Engineer: The target is 5-hydroxyisourate hydrolase from Hanseniaspora: MTDYTVSCHILNSNKGLPLSDISCELYLITDKNNIKIAQQKTNKDGRVPKESWEFVEDHKITHTNTYMIRFQIKSSYYDLINEDTLYPYIDIPFIIKNSTVHHYHIPLLLNNFGYTTYRGS

The starting design is a 71-residue minibinder: VELSLEEFESPDELFDALEEAFFEAARLGLPELARRVARYIEELAQGRGSPEEVFERLQEIFEEIEARARQ

The two are predicted to dock like this:
Amino acid sequence: MTDYTVSCHILNSNKGLPLSDISCELYLITDKNNIKIAQQKTNKDGRVPKESWEFVEDHKITHTNTYMIRFQIKSSYYDLINEDTLYPYIDIPFIIKNSTVHHYHIPLLLNNFGYTTYRGS
Amino acid sequence: VELSLEEFESPDELFDALEEAFFEAARLGLPELARRVARYIEELAQGRGSPEEVFERLQEIFEEIEARARQ
Repeated sequence: MTDYTVSCHILNSNKGLPLSDISCELYLITDKNNIKIAQQKTNKDGRVPKESWEFVEDHKITHTNTYMIRFQIKSSYYDLINEDTLYPYIDIPFIIKNSTVHHYHIPLLLNNFGYTTYRGS
Repeated sequence: VELSLEEFESPDELFDALEEAFFEAARLGLPELARRVARYIEELAQGRGSPEEVFERLQEIFEEIEARARQ
């Protein structure tokens, strides 16, 4: 398999629930700009599965690049429940290397005072 | 579900199991259990818990999930 894939999810650690219907955007990071290459909303399990991304044009995920997921948590969640947040969105950059690892899972664990990300698969 | 530490050859697999526990607890309407799992994820991600300690807590959580699923 020569294709690279990405998934993500959002868990709310204070409520003990995944966050559904959250807009997520996948960017390619270059020296000049950030290029949005895909978008999707989390499903009812709070996940964007690897096959669910809506890619813009002919973009695809390749090795030896830096990518970023933008989680639109203010507009997709906090504004809707009329609560304040410090974060207009949360961006998590990550590197895809030329290696045997072809799938990258980018989790967001969100709480009232911050967030945590970690490496999953 | 029976678990062994040998099944977790990398930290990624332990995190995956914790995430599964979170989703199962949430799916069963057990948000307090899901919050406990989230705390273990945070501790492991921040380097404050050992894989062995987290593995023991994960076993307890799955046992609790299975017990609650029978109700």

Where does it sit?

Analyst: Its first two helices lie across target strands carrying His9, Leu11, Arg47, His105 and Leu109, and reach nearby loops, including the tail from Tyr118 to Ser121. All structures and outcomes here are computed from modelled interfaces, not measured.

Engineer: Each trial changes the best binder so far, the parent. Does F15L undermine what the parent does well?

Analyst: No, it is predicted to keep pace. Leucine rests against target Tyr118 as phenylalanine does, so the ring seems dispensable. The parent stays, as it does after any tie or loss.

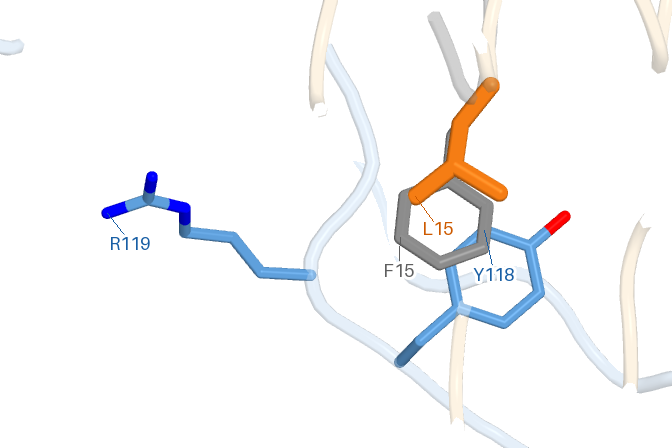
F15L near target Tyr118 and Arg119, with the old side chain gray, the new one orange and target residues blue. Here and below, any dashes link polar atoms that lie close in one sampled model; the discussion ignores those that don't recur across predictions.

Engineer: Is D12S+F22I+Q46L harmful or helpful to the complex?

Analyst: Harmful, by prediction. Binder Ser12 trades a salt bridge with target Arg119 for a backbone hydrogen bond. Binder Ile22 keeps target Leu11 but loses Gly16 and Leu17, while binder Leu46 finds no lasting partner. Either loss could matter.

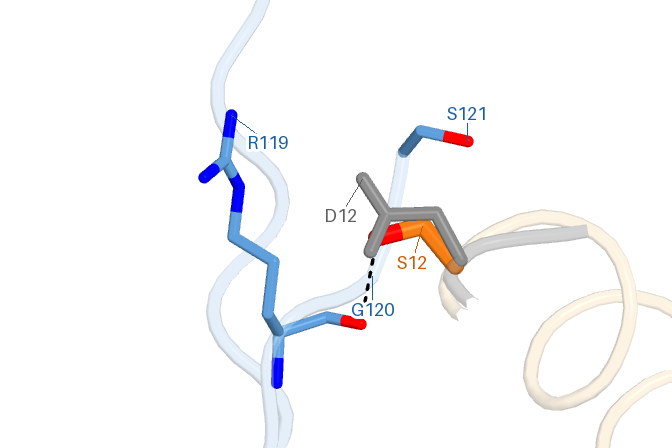
D12S beside target Arg119, Gly120 and Ser121.

Engineer: Is F22W an upgrade?

Analyst: No, a predicted downgrade. Tryptophan keeps phenylalanine's contacts with target Leu11, Gly16 and Leu17 and adds Pro18, so the contacts don't explain the drop.

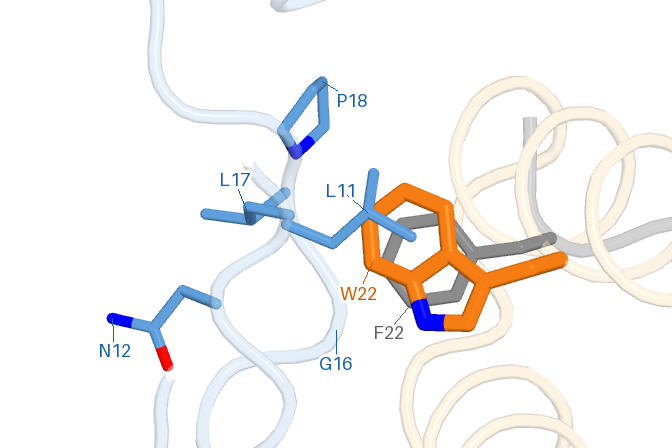
F22W with target Leu11, Gly16, Leu17 and Pro18.

Engineer: Does F22I+F23E+E42R bind more tightly than the parent?

Analyst: No, about as tightly in the model. Binder Glu23 hydrogen-bonds to target His9 and pairs with Arg47, though near the like-charged Asp45. Binder Glu19 and Arg27 gain salt bridges to target Arg47 and Asp45, respectively. These gains may offset thinner packing at binder positions 22 and 42.

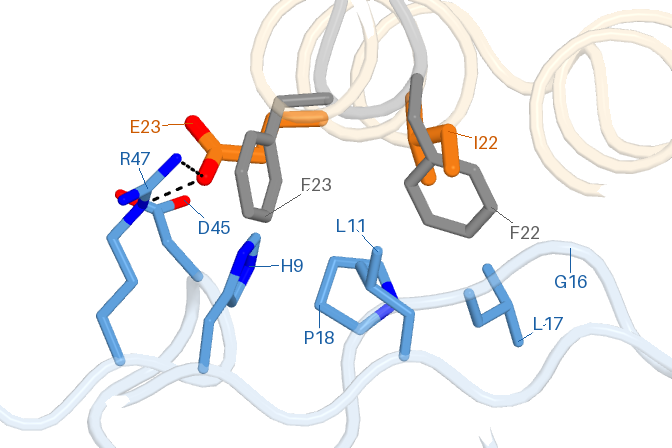
F23E and F22I among target His9, Leu11, Asp45 and Arg47.

Engineer: Does R35N undermine the parent?

Analyst: No, it is expected to keep pace. The arginine lies against target Asn14 and Lys15, whereas asparagine hydrogen-bonds to the backbone of Ser13, Asn14 and Gly16. Packing lost at binder Glu19 and Phe23 may cancel any benefit.

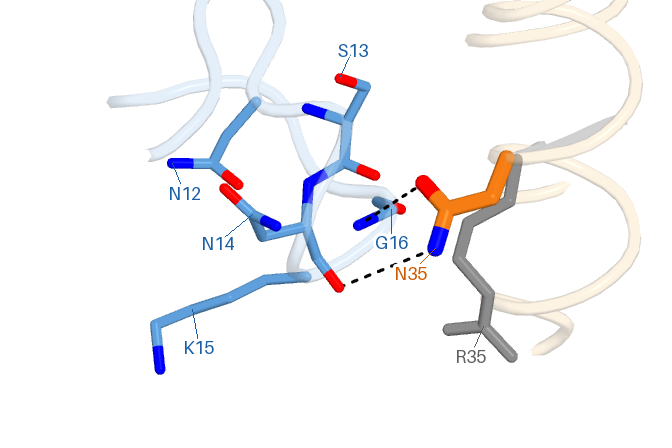
R35N beside target residues Asn12 through Gly16.

Engineer: Is E19Y harmful or helpful?

Analyst: Harmful, the prediction says. Binder Glu19 hydrogen-bonds to target His105 and Tyr118. Tyrosine touches target His9 and Leu11 but makes neither bond, suggesting that bulk cannot replace a well-placed carboxylate.

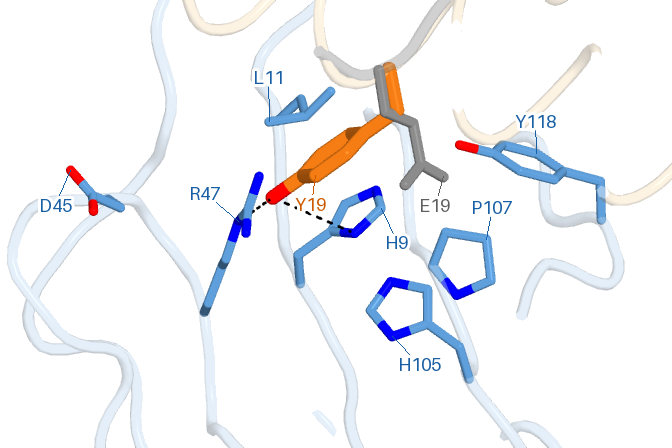
E19Y with target His9, Leu11, His105 and Tyr118.

Engineer: Is E19M+E42Q+A45N an upgrade?

Analyst: No, a large predicted downgrade. The binder cannot be placed reliably, so its new contacts are unknown. Removing its Glu19 carboxylate is a plausible cause, though this trial doesn't isolate it.

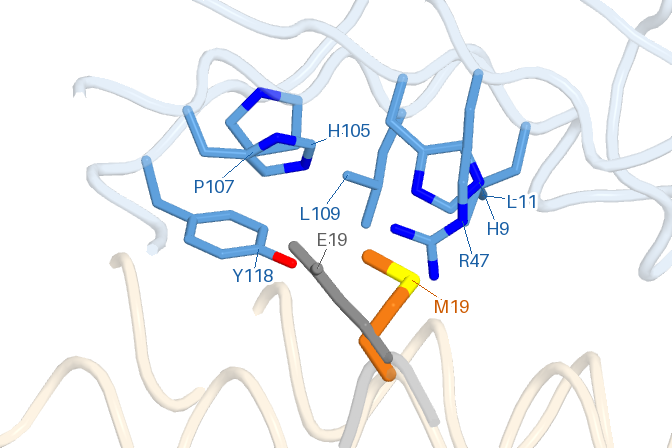
E19M with target His9, Arg47, His105 and Tyr118.

Engineer: Does F15V+A26S+A45W bind more tightly than the parent?

Analyst: No, less tightly, as modelled. Binder Val15 still meets target Tyr118, and binder Trp45 leans on that ring, which alanine only grazes. Binder Ser26 remains marginal. The contacts offer no clear cause.

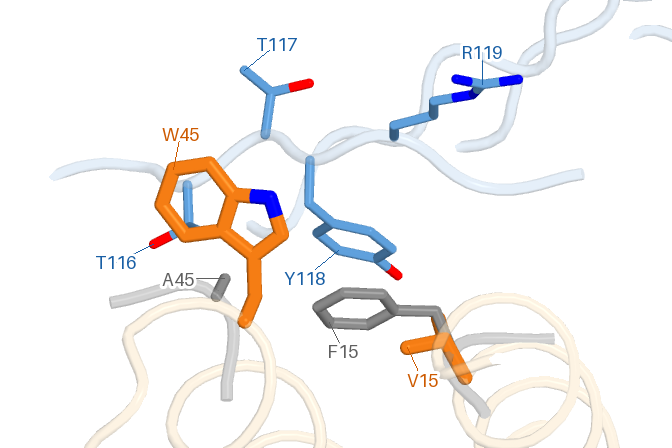
A45W and F15V around target residues Thr116 through Arg119.

Engineer: Does E19L+F22M+A26V undermine what the parent does well?

Analyst: Yes, it is predicted to undermine it severely, leaving no trustworthy binding arrangement to inspect. Leucine cannot make the side-chain hydrogen bonds of binder Glu19, but the other changes may share the blame.

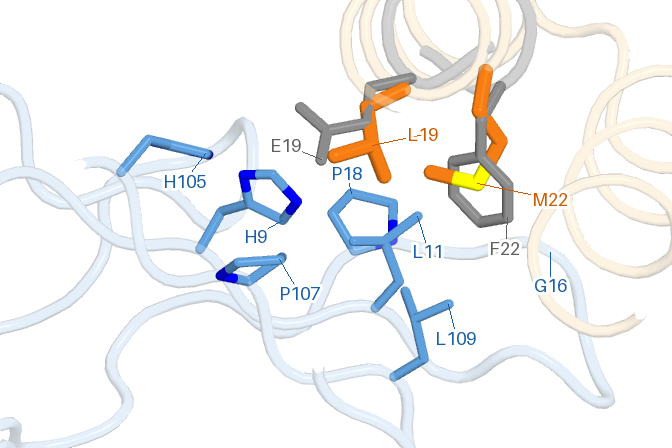
E19L and F22M with target His9, Leu11, Pro18 and His105.

Engineer: Is F23V harmful or helpful?

Analyst: Helpful, by a large predicted margin. Binder Phe23 lies against target His9, Leu11 and Arg47, while the smaller valine touches Asp45 instead. Binder Glu19 now forms a salt bridge with target Arg47, binder Arg27 pairs with target Asp45, and binder Phe22 reaches target Pro18. The bulky ring probably obstructs those charge pairs, which also appear in the variant with glutamate here. F23V becomes the parent.

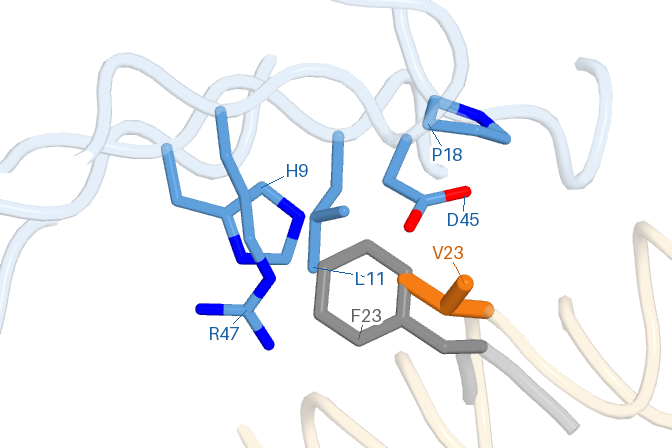
F23V among target His9, Leu11, Asp45 and Arg47.

Engineer: Is D16H+E19D+R27L an upgrade?

Analyst: No, a computed downgrade. The binder's shorter Asp19 keeps a hydrogen bond to target Tyr118 but loses those to His9 and His105, along with the Arg47 bridge. Binder His16 gives up hydrogen bonding to target Ser121, and binder Leu27 cannot pair with target Asp45. Any of these polar losses could contribute.

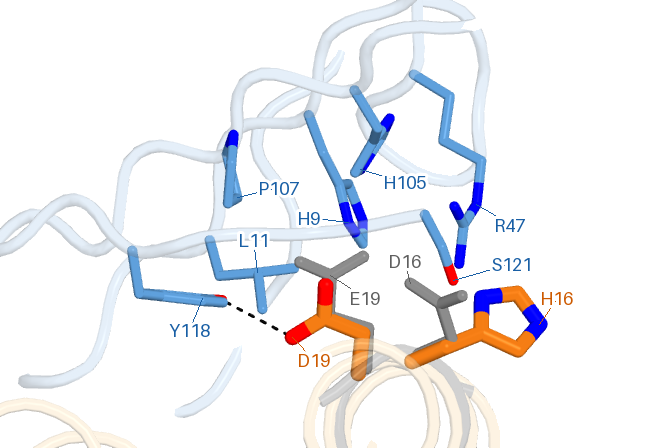
E19D and D16H with target His9, Arg47, His105, Tyr118 and Ser121.

Engineer: Does P31L bind more tightly than the parent?

Analyst: No, predicted binding is about the same. Proline skims target Lys15 and Gly16, whereas leucine settles against Leu17. Meanwhile binder Ala38 loses target Leu109, perhaps evening things out.

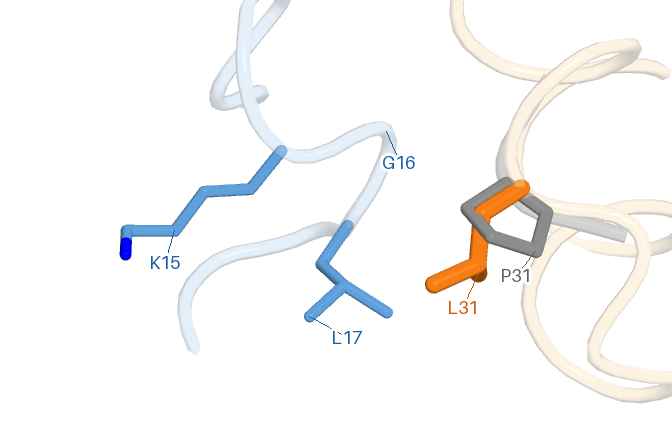
P31L near target Lys15, Gly16 and Leu17.

Engineer: Does Q46H undermine the parent?

Analyst: No, it keeps pace in the model. Histidine reaches target Thr116 where glutamine has no stable contact, but that extra touch seems to be worth little.

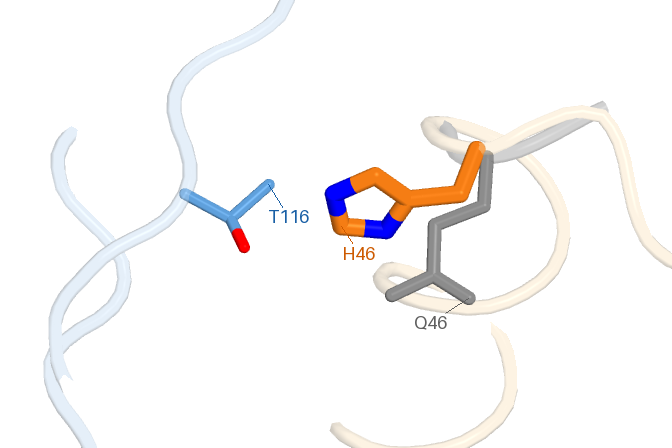
Q46H beside target Thr116.

Engineer: Is F15W+F22Q+A26V harmful or helpful?

Analyst: Very harmful, by prediction. Binder Gln22 keeps target Leu11 and hydrogen-bonds to the Gly16 backbone, but no longer covers Leu17 and Pro18, which binder Val26 touches. Binder Trp15 stays on target Tyr118, while binder Asp16 loses its hydrogen bonds to target Ser121. A polar amide may suit the greasy patch poorly, though its effect isn't separable.

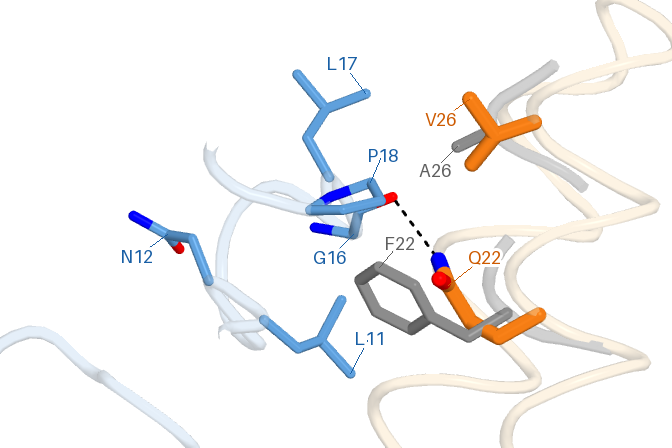
F22Q and A26V with target Leu11, Gly16, Leu17 and Pro18.

Engineer: Is F15I+A38G+A45Q an upgrade?

Analyst: No, an expected downgrade. Binder Ile15 and Gln45 both meet target Tyr118, but binder Gly38 largely loses alanine's packing against target Ser13 and Leu109. Glycine also tends to destabilize helices, making it a reasonable but unproven suspect.

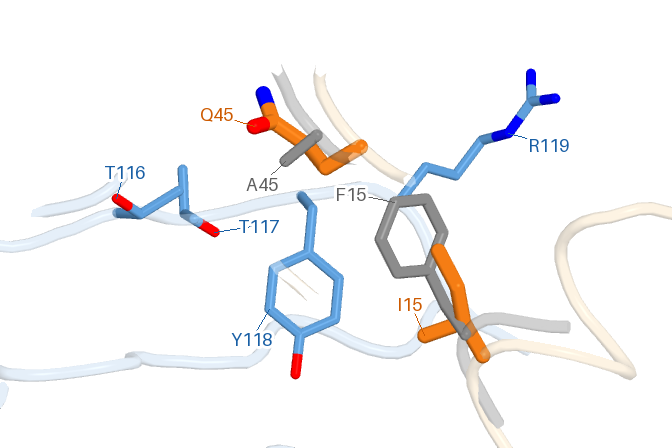
A45Q and F15I near target residues Thr116 through Arg119.

Engineer: Does D12E+E42R+E64R bind more tightly than the parent?

Analyst: Yes, it is predicted to bind more tightly. The binder's longer Glu12 keeps the salt bridge to target Arg119 and extends its packing to Ser121. Binder Arg42 loses glutamate's hydrogen bond to target Asn111 and only brushes Leu109, while binder Arg64, in the third helix, has no steady partner. Better reach along the tail may help, but no single change can take the credit. All three carry forward into the new parent.

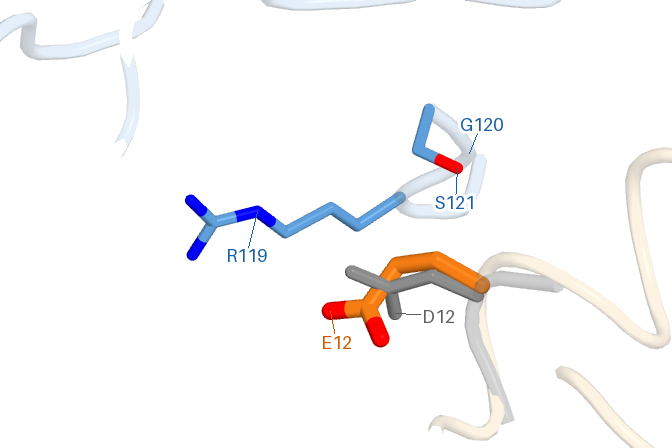
D12E beside target Arg119, Gly120 and Ser121.

Engineer: Does R36E undermine that parent?

Analyst: No, it is computed to keep pace. Neither side chain holds a contact with the target, which probably explains why reversing the charge is tolerated.

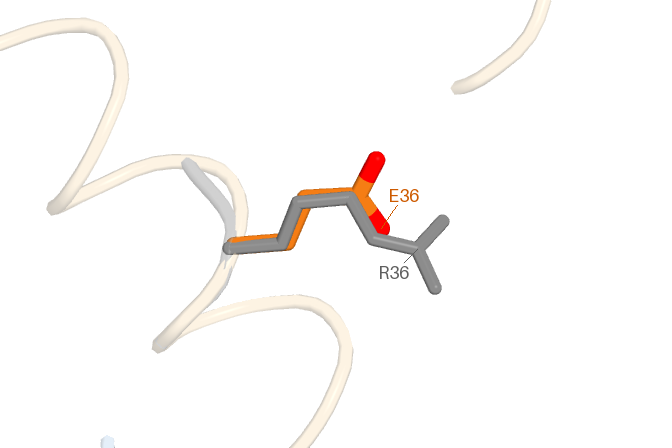
R36E, with no target residue close enough to be drawn.

Engineer: Is E12Q+A26S+I41R harmful or helpful?

Analyst: Strongly harmful in the model. The binder's neutral Gln12 loses the bridge to target Arg119, and binder Ser26 touches target Pro18 instead of Leu17. Binder Ile41 sits against target Leu109 and Tyr118; arginine keeps Leu109 but hydrogen-bonds to His9 and Tyr118, just as binder Glu19 loses its bonds to both. The arginine may be competing for those partners.

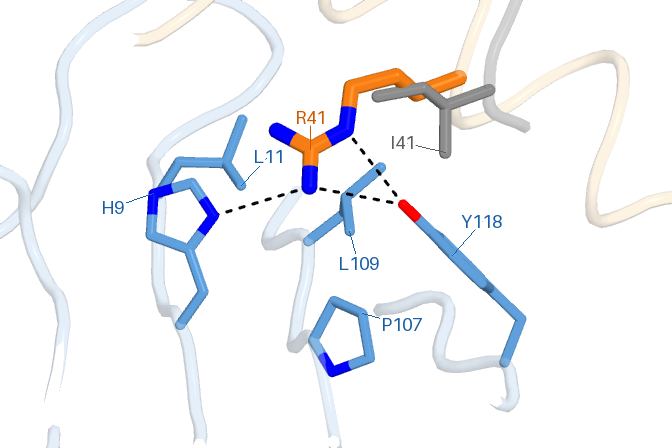
I41R among target His9, Leu109 and Tyr118.

Engineer: Which design comes out best overall?

Analyst: The one carrying D12E+F23V+E42R+E64R, predicted to be far better than the start: VELSLEEFESPEELFDALEEAFVEAARLGLPELARRVARYIRELAQGRGSPEEVFERLQEIFERIEARARQ

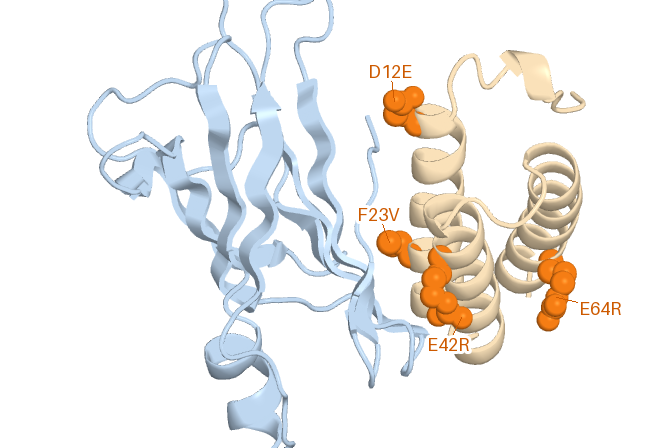
The whole final complex, with the target pale blue, the binder pale orange and side chains that differ from the start as orange spheres.

Engineer: What does this target want from a binder?

Analyst: The predictions favor a polar center with room around it. Binder Glu19 hydrogen-bonds to target His9, His105 and Tyr118 and pairs with Arg47, and every variant replacing it fares worse. A small side chain nearby, valine at binder position 23, gives the clearest single gain. Binder Glu20 and Arg27 complement target Arg47 and Asp45, while the acids at binder positions 12 and 16 hold the target's tail at Arg119 and Ser121.

Around that center, they favor fitted nonpolar packing: binder Phe22 over target Leu11, Leu17 and Pro18, binder Ile41 against target Leu109 and Tyr118, and phenylalanine or leucine at binder position 15. Alanine remains at binder positions 26, 38 and 45, though alternatives appear only in combinations.

They argue against tryptophan at binder position 22 and the phenylalanine ring at 23 and, less certainly, against glutamine at 22, glycine at 38 and arginine at 41. Extra contacts at binder positions 31, 35 and 46 bring no clear predicted gain, so the priority is to keep the central glutamate's partners within its reach.